# Interface variants of an antibody Fv modelled against bacterial thioredoxin

The target was a bacterial thioredoxin: MNHVQTIEAINEMKEQNDLSLLYISRTQCSVCHALLPQVEELLEEKYPSVAAVHVNADELPEIAGEYSIFTVPVMIVFAEGKEMFRKARFVPMEEFDQQLGKLKEAMEA

The starting Fv, numbered sequentially along each chain, was: VH: QITLKESGPTLVKPTQTLTLTCTFSGFSLSETLVWVSWIRQPPGKALEWLASIRNSKSAPYNPSLKSRLTVTKDTSKNQVVLTMTNMDPVDTATYYCARLRFGSFDYWGQGTLVTVSS VL: DIQMTQSPSSLSTSVGDRVTITCRASQDISISLAWYQQKPGKAPKLLIYDDDELESGVASRFSGSGSGTDFTFTISSLQPEDVATYFCQQSIGSSITFGQGTKLEIK

Predicted structure:
Amino acid sequence: MNHVQTIEAINEMKEQNDLSLLYISRTQCSVCHALLPQVEELLEEKYPSVAAVHVNADELPEIAGEYSIFTVPVMIVFAEGKEMFRKARFVPMEEFDQQLGKLKEAMEA
Amino acid sequence: QITLKESGPTLVKPTQTLTLTCTFSGFSLSETLVWVSWIRQPPGKALEWLASIRNSKSAPYNPSLKSRLTVTKDTSKNQVVLTMTNMDPVDTATYYCARLRFGSFDYWGQGTLVTVSS
Amino acid sequence: DIQMTQSPSSLSTSVGDRVTITCRASQDISISLAWYQQKPGKAPKLLIYDDDELESGVASRFSGSGSGTDFTFTISSLQPEDVATYFCQQSIGSSITFGQGTKLEIK
């Protein structure tokens, strides 16, 4: 998952891809560090067409105001540049897989 | 010691602009995921979030009120200012400023009642 | 927006009783839920954050549980000073929303 440090890079990802995911963490966040590899594995195995970027809120402080981020980790899924849903804190991969899968199927119809 | 205090007019006429100041101490808006927020509560009713601000260019607003709200900061004075335009009697409420930290409001000002009447 | 619905809207019970208040979110909010106590004429006070974490200085008779969309706030043994209105709050969405409140009284 590409690590980016600008709002512009996030906007480019959202505009250039049918489905995209923004992962937001901070440096001192054990939940963030534990969740990230699970999301990466799911995307590699089942959703290789979903573009994804990682942002650290300590490195890009503007992210919190831009995307209304009040806690971490947060994952935001976009379809055609529009936010479709977000997950935060503890994210069971089975539930995330189901929701992402439904969205991908809907876009292919 | 963390404190927040609201100040401003307690009586406003319909159509006027409300300006409230939150003066805070004991923390910084530069801390990760720390904000000063404005919340209001009409008498006997639920809390309604208005806006949050930290040391960043963008500030989130309640979408139903966004066209009437502006929040600004003066970090040298530890102040946050709320401006709400076109006040109406339905906007009569106690207005709070509070610290939002990691998604929860852990410190609150005592609130200021703002009455909107002719 | 994520709507927060509390139940019951009011409750009257006796000192020493177990009190249970529920909060339902219109969308999955994981554990990103807080509970507040508000006494008449006072600002709200944070009791519980992240669903079940007790704020510093809050009595241990208060607890929270749940995840996803259904959350429960519990007072294990009601005390006279617990007469107040209780609110839940979420902050996972792009806007912050509160439950409508539950008024707790002693009969």

All structures and effects on binding described here were computed, and none was measured.

## Trial 1: VL Ser32Asp

VL Ser32Asp left predicted affinity essentially unchanged, and the starting design remained the reference. The CDR-L1 serine only grazed target Thr71, Ala88 and Arg89. Aspartate was similarly peripheral, brushing Thr71 without pairing with the arginine.

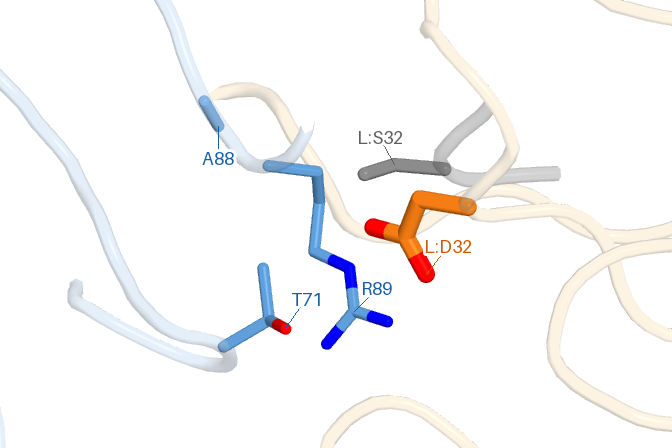
VL Ser32Asp is shown with the old side chain gray, the new one orange and target Thr71, Ala88 and Arg89 blue. Only one of the repeated predictions is pictured each time, with dashes for its possible hydrogen bonds; the text counts only contacts that most of the models share.

## Trial 2: VH Arg54Tyr

VH Arg54Tyr was predicted to impair binding severely. The CDR-H2 arginine had hydrogen-bonded to the backbone of target Pro61, whereas the variant could not be placed reliably. A rigid aromatic ring may have fitted poorly where a flexible chain had lain.

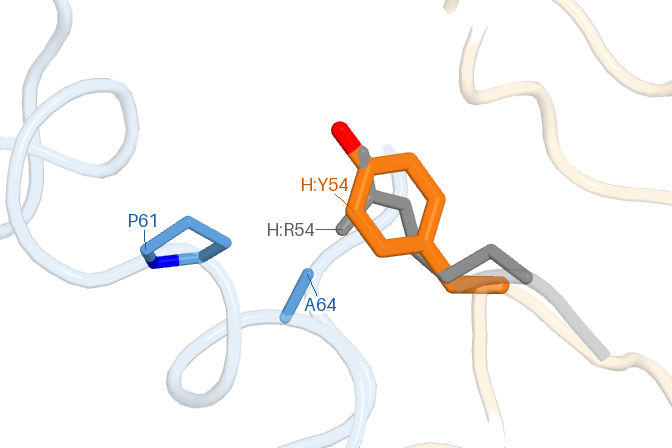
VH Arg54Tyr is overlaid on the reference pose beside target Pro61 and Ala64.

## Trial 3: VH Ser58Thr and VL Ile92Gln

Together, VH Ser58Thr and VL Ile92Gln were predicted to be harmless, but were not retained. In CDR-H2, packing against target Gly65 gave way to hydrogen bonds with the backbone of Gly65 and Glu66. In CDR-L3, glutamine preserved the packing on target Ala88, bonded to its backbone and reached Lys87. The new hydrogen bonds may only have repaid the cost of desolvating polar groups.

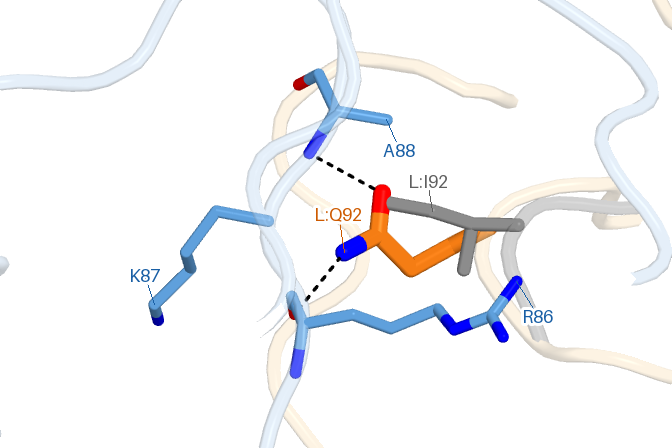
VL Ile92Gln is shown with target Arg86, Lys87 and Ala88.

## Trial 4: VH Arg54Lys

With VH Arg54Lys, the modelled interaction stayed about as strong, and the reference stood. Lysine lost the bond to target Pro61 and found no lasting partner. That bond therefore seemed dispensable, suggesting that tyrosine had been penalized for its shape.

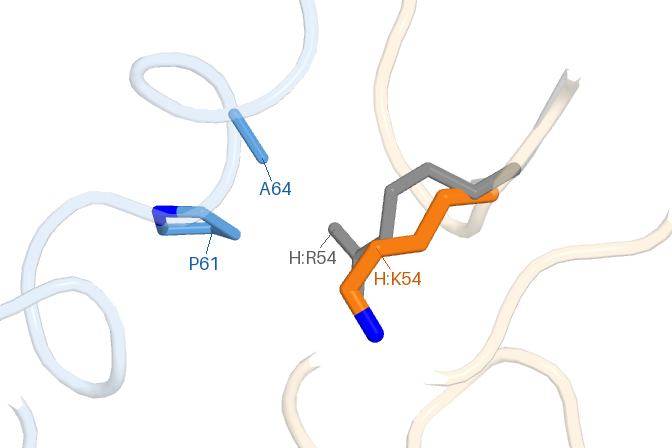
VH Arg54Lys is shown near target Pro61 and Ala64.

## Trial 5: VL Ile31Asp and VL Ser32Asp

Predicted affinity rose with VL Ile31Asp and VL Ser32Asp, and both entered the reference. Like isoleucine, VL Asp31 lay against target Arg89 and Phe90, but it added a salt bridge to Arg89, against which VL Ser30 now also packed. VL Asp32 stayed marginal and had made no difference alone, so the gain probably came from the complementary charge at position 31.

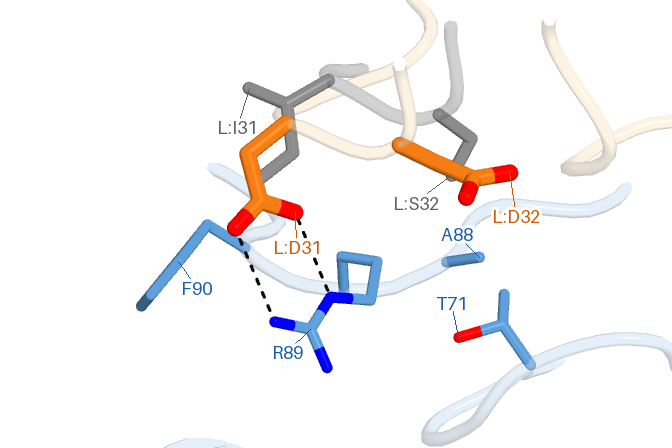
VL Ile31Asp and Ser32Asp are shown with target Thr71, Ala88, Arg89 and Phe90.

## Trial 6: VH Gly103Leu and VL Ser30Asn

The combination of VH Gly103Leu and VL Ser30Asn greatly underperformed the reference in silico. The CDR-H3 glycine had formed a main-chain hydrogen bond with the backbone of target Phe70, while the serine had touched target Arg89 and bonded to the Phe90 backbone. No dependable pose emerged. Leucine may have crowded the close backbone approach, although the changes were not separated.

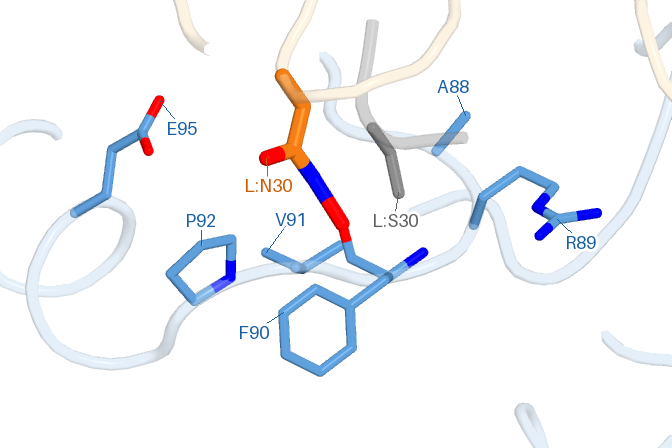
VL Ser30Asn is shown with target Ala88, Arg89, Phe90, Val91, Pro92 and Glu95.

## Trial 7: VL Ser30Asp

VL Ser30Asp made predicted affinity fall sharply. Serine's contacts with target Arg89 and Phe90 were replaced by packing on Lys87 and Ala88, a salt bridge to Lys87 and a bond to the Ala88 backbone. VL Asp28 also paired with target Lys87, but VL Asp31 lost its packing on target Phe90. The extra charge may have drawn an already acidic loop out of a more favorable position.

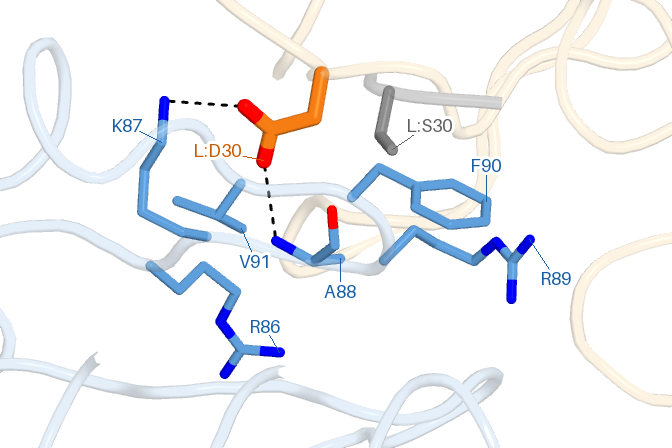
VL Ser30Asp is shown along target residues Arg86 to Val91.

## Trial 8: VL Ile96Val

The modelled interaction became much stronger with VL Ile96Val, which was carried forward. Both side chains packed against target Phe70 from CDR-L3. Elsewhere, VH Trp35 gained packing on target Ser68 and Ile69 and a hydrogen bond to the Ile69 backbone, while VL Ser30 lost its packing on target Arg89. Shortening the side chain plausibly let the target loop settle closer to VH while preserving hydrophobic contact.

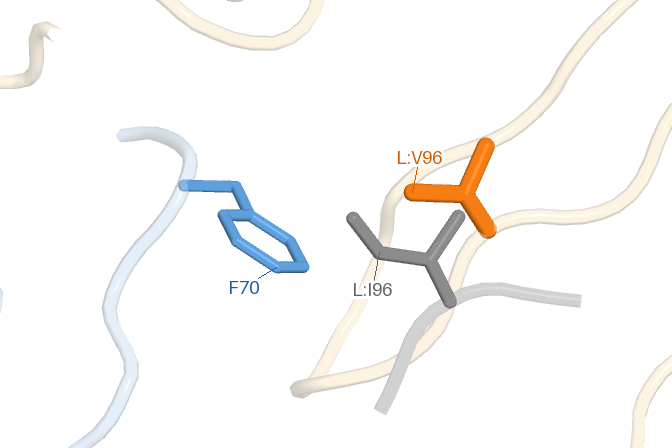
VL Ile96Val is shown beside target Phe70.

## Trial 9: VH Trp35Ser and VH Ser58Asn

VH Trp35Ser with VH Ser58Asn was predicted to be very harmful. The CDR-H1 tryptophan had covered target Ala64, Gly65, Ser68, Ile69 and Phe70, whereas VH Ser58 had only skimmed Gly65. The variant had no reliable pose. Losing the broad indole surface was the likelier cause, though this trial did not isolate it.

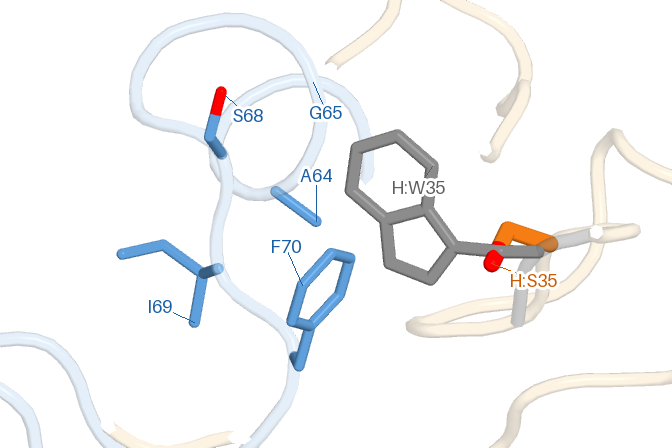
VH Trp35Ser is overlaid on the reference pose with target Ala64, Gly65, Ser68, Ile69 and Phe70.

## Trial 10: VH Thr32Arg and VL Ser95His

Predicted affinity fell steeply with VH Thr32Arg and VL Ser95His. The CDR-H1 threonine had rested on target Ala57 and Asp58, hydrogen-bonding to the latter. Arginine formed a salt bridge with Asp58 but brought positive charge near target Arg26. Packing was also lost between VH Trp35 and target Ile69, and between VH Ser52 and target Phe70. VL residue 95 scarcely met Phe70 in either form, so the arginine's charge and bulk offered the more plausible, though unproven, explanation.

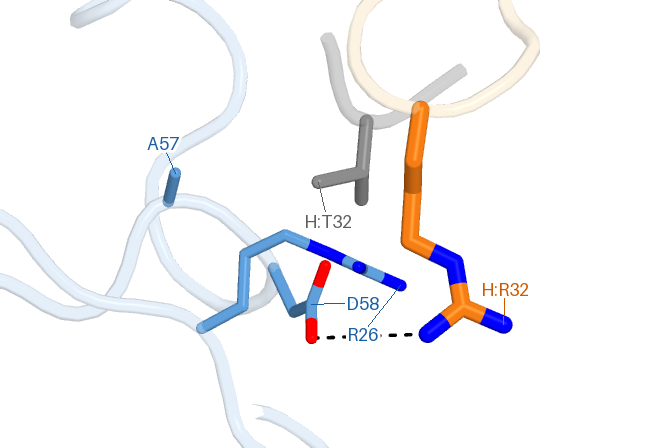
VH Thr32Arg is shown with target Arg26, Ala57 and Asp58.

## Trial 11: VH Trp35Leu

VH Trp35Leu greatly weakened the modelled interaction. Leucine still met target Phe70 but lost Ala64, Gly65, Ser68 and Ile69, including the backbone hydrogen bond. Neighboring contacts rearranged, with VH Trp49, Ser56 and Ser58 reaching target Phe70, Glu62 and Glu66, respectively, without compensating. Hydrophobicity alone appeared insufficient, since leucine lacks both the breadth and the ring NH of tryptophan.

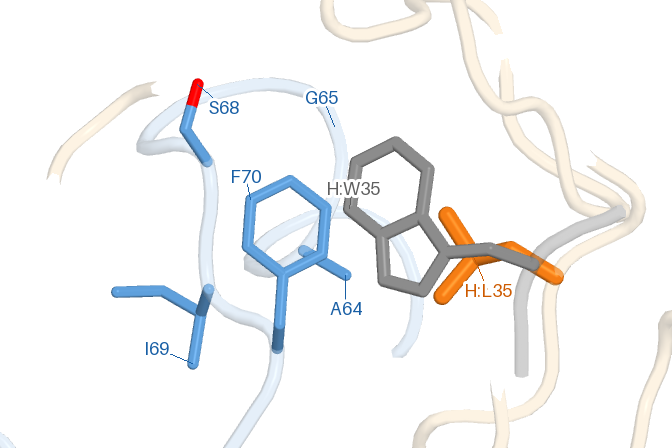
VH Trp35Leu is shown with target Ala64, Gly65, Ser68, Ile69 and Phe70.

## Trial 12: VH Ser30Asp and VL Gly93Tyr

VH Ser30Asp and VL Gly93Tyr were jointly predicted to improve binding, and the variant became the reference. Where the CDR-L3 glycine had grazed target Ser68 and Phe70, tyrosine lay along the strand formed by Arg86, Lys87 and Ala88. VH Thr32 also gained packing on target Arg26, and VL Ser30 on target Arg89. VH residue 30 remained at the fringe of target Pro61. The contacts pointed to the tyrosine, but neither change was tested alone.

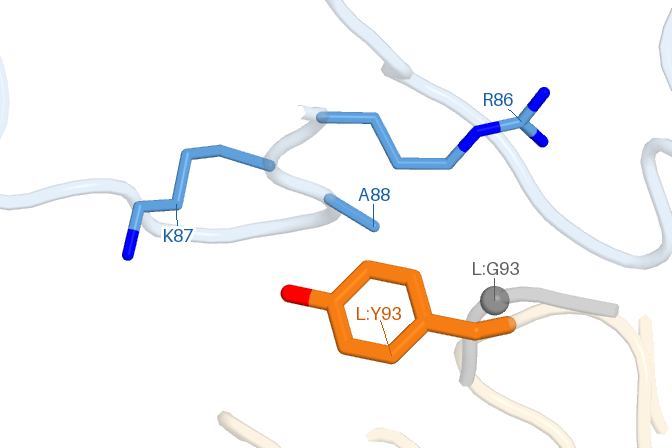
VL Gly93Tyr is shown with target Arg86, Lys87 and Ala88.

## Trial 13: VL Ser30Ala and VL Asp32Ser

VL Ser30Ala with VL Asp32Ser roughly matched the reference in silico and was not adopted. Alanine gave up the packing on target Arg89 and the bond to the Phe90 backbone, resting against Phe90 instead. VL residue 32 stayed in faint contact with target Thr71 and Arg89. Neither the hydroxyl at position 30 nor the charge at position 32 seemed essential.

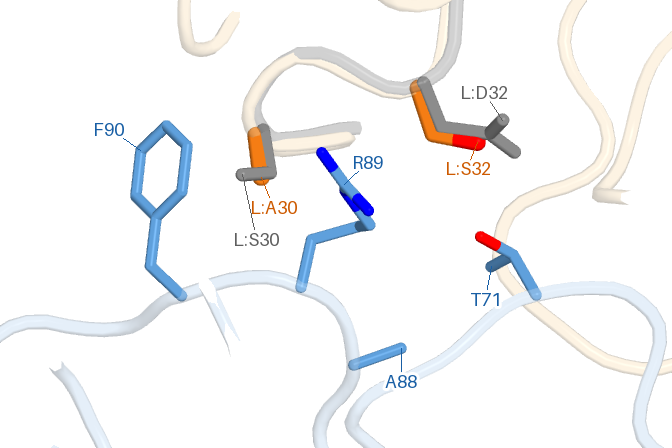
VL Ser30Ala and Asp32Ser are shown with target Thr71, Ala88, Arg89 and Phe90.

## Trial 14: VH Gly103Asp and VL Ser94Thr

The modelled interaction got weaker with VH Gly103Asp and VL Ser94Thr. Aspartate kept the main-chain bond to target Phe70 and added packing and a hydrogen bond with Thr71. Threonine firmed up a glancing CDR-L3 contact with target Ser68, but VH Thr32 lost its packing on target Arg26. These contacts did not clearly explain the decline, although partial burial of a carboxylate may have contributed.

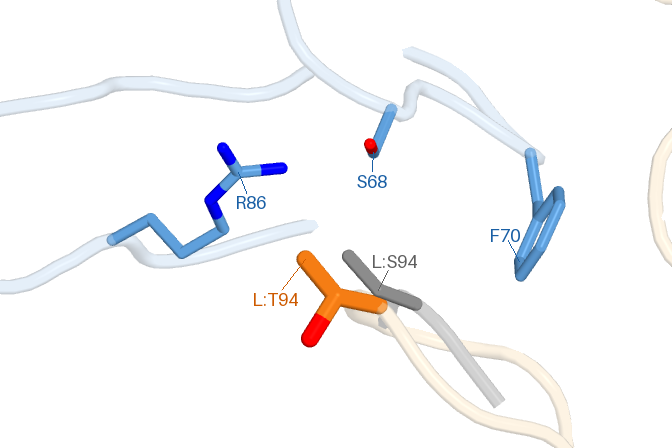
VL Ser94Thr is shown with target Ser68, Phe70 and Arg86.

## Trial 15: VH Leu33Lys and VH Ser56Leu

A large fall in predicted affinity followed VH Leu33Lys and VH Ser56Leu. The CDR-H1 leucine had nestled against target Ile69, Thr71 and Val72, whereas lysine lay against Pro61. In CDR-H2, the serine's contact with target Gly65 disappeared, and the new leucine had no stable partner. VH Thr32 lost target Arg26, Ala57 and Asp58, while VH Asn55 and Ser58 formed new bonds to the target backbone. Placing a charge at a largely nonpolar patch may have shifted the pose, though either change could have contributed.

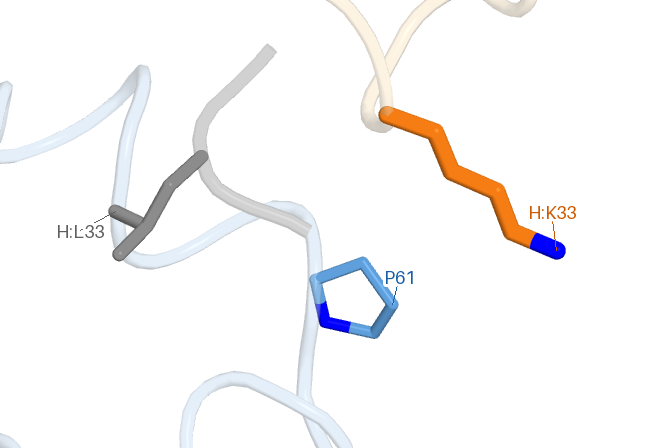
VH Leu33Lys is shown near target Pro61, with the reference binder overlaid on the variant's pose.

## Trial 16: VH Pro60Trp and VL Ser91Leu

VH Pro60Trp combined with VL Ser91Leu was predicted to be highly harmful. Both original residues, in CDR-H2 and CDR-L3 respectively, had flanked target Phe70. The variant could not be positioned with confidence, perhaps because one or both larger side chains occupied space needed by that ring.

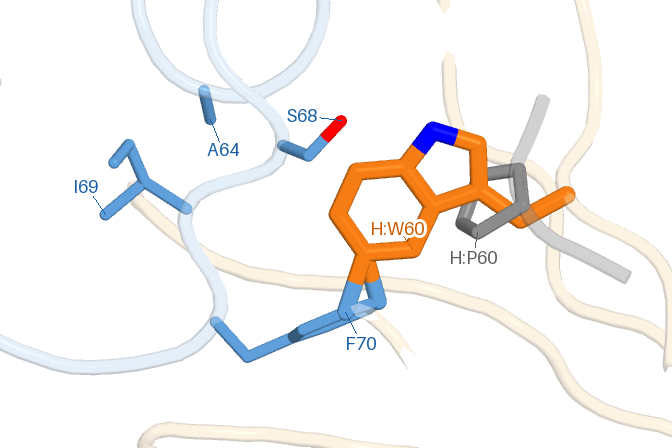
VH Pro60Trp is shown with target Ala64, Ser68, Ile69 and Phe70.

## Trial 17: VH Gly103Trp and VL Ile92Trp

The variant bearing VH Gly103Trp and VL Ile92Trp underperformed by a wide margin in silico. Glycine had bonded to the backbone of target Phe70 and isoleucine had touched target Ala88, but their replacements yielded no trustworthy pose. Crowding was a reasonable inference. Every replacement of VH Gly103 had fared poorly, although always alongside another change.

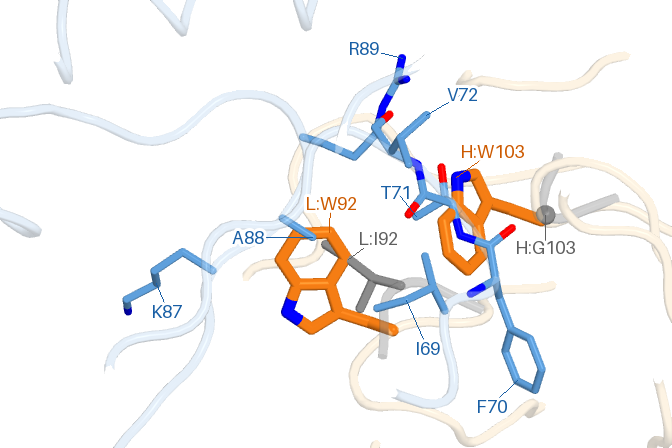
VL Ile92Trp and VH Gly103Trp are overlaid on the reference pose with target Ile69 to Val72 and Lys87 to Arg89.

## The resulting design and the target's preferences

The best design was that of trial 12, carrying VH Ser30Asp and VL Ile31Asp, Ser32Asp, Gly93Tyr and Ile96Val. It far outperformed the starting Fv in silico, and its interface was modelled with confidence.

Its sequence was: VH: QITLKESGPTLVKPTQTLTLTCTFSGFSLDETLVWVSWIRQPPGKALEWLASIRNSKSAPYNPSLKSRLTVTKDTSKNQVVLTMTNMDPVDTATYYCARLRFGSFDYWGQGTLVTVSS VL: DIQMTQSPSSLSTSVGDRVTITCRASQDISDDLAWYQQKPGKAPKLLIYDDDELESGVASRFSGSGSGTDFTFTISSLQPEDVATYFCQQSIYSSVTFGQGTKLEIK

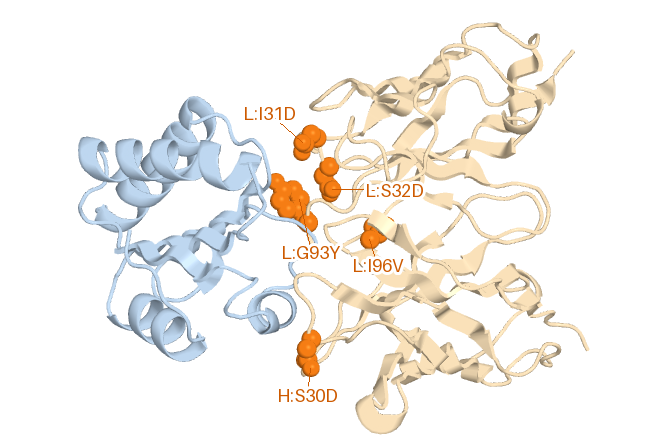
The final complex is shown with the target pale blue, the binder pale orange and side chains differing from the start as orange spheres.

The predictions favored a close but uncrowded fit around the target loop bearing Phe70. This meant tryptophan at VH 35, nonpolar leucine at VH 33 and valine rather than isoleucine at VL 96, with VH Leu100 also lining the site. Paired changes suggested keeping compact residues at VH 60 and VL 91, glycine at VH 103 and threonine at VH 32. Along target Arg86 to Phe90, the models favored aspartate at VL 31, joining VL Asp50 at target Arg89, and probably tyrosine at VL 93, with a small neutral residue at VL 30.

The predictions disfavored shrinking VH Trp35, adding bulk around target Phe70, and placing tyrosine at VH 54 or aspartate at VL 30. Less certainly, they disfavored positive charge at VH 32 or 33. Added salt bridges and hydrogen bonds brought no predicted benefit when established packing was lost along the way.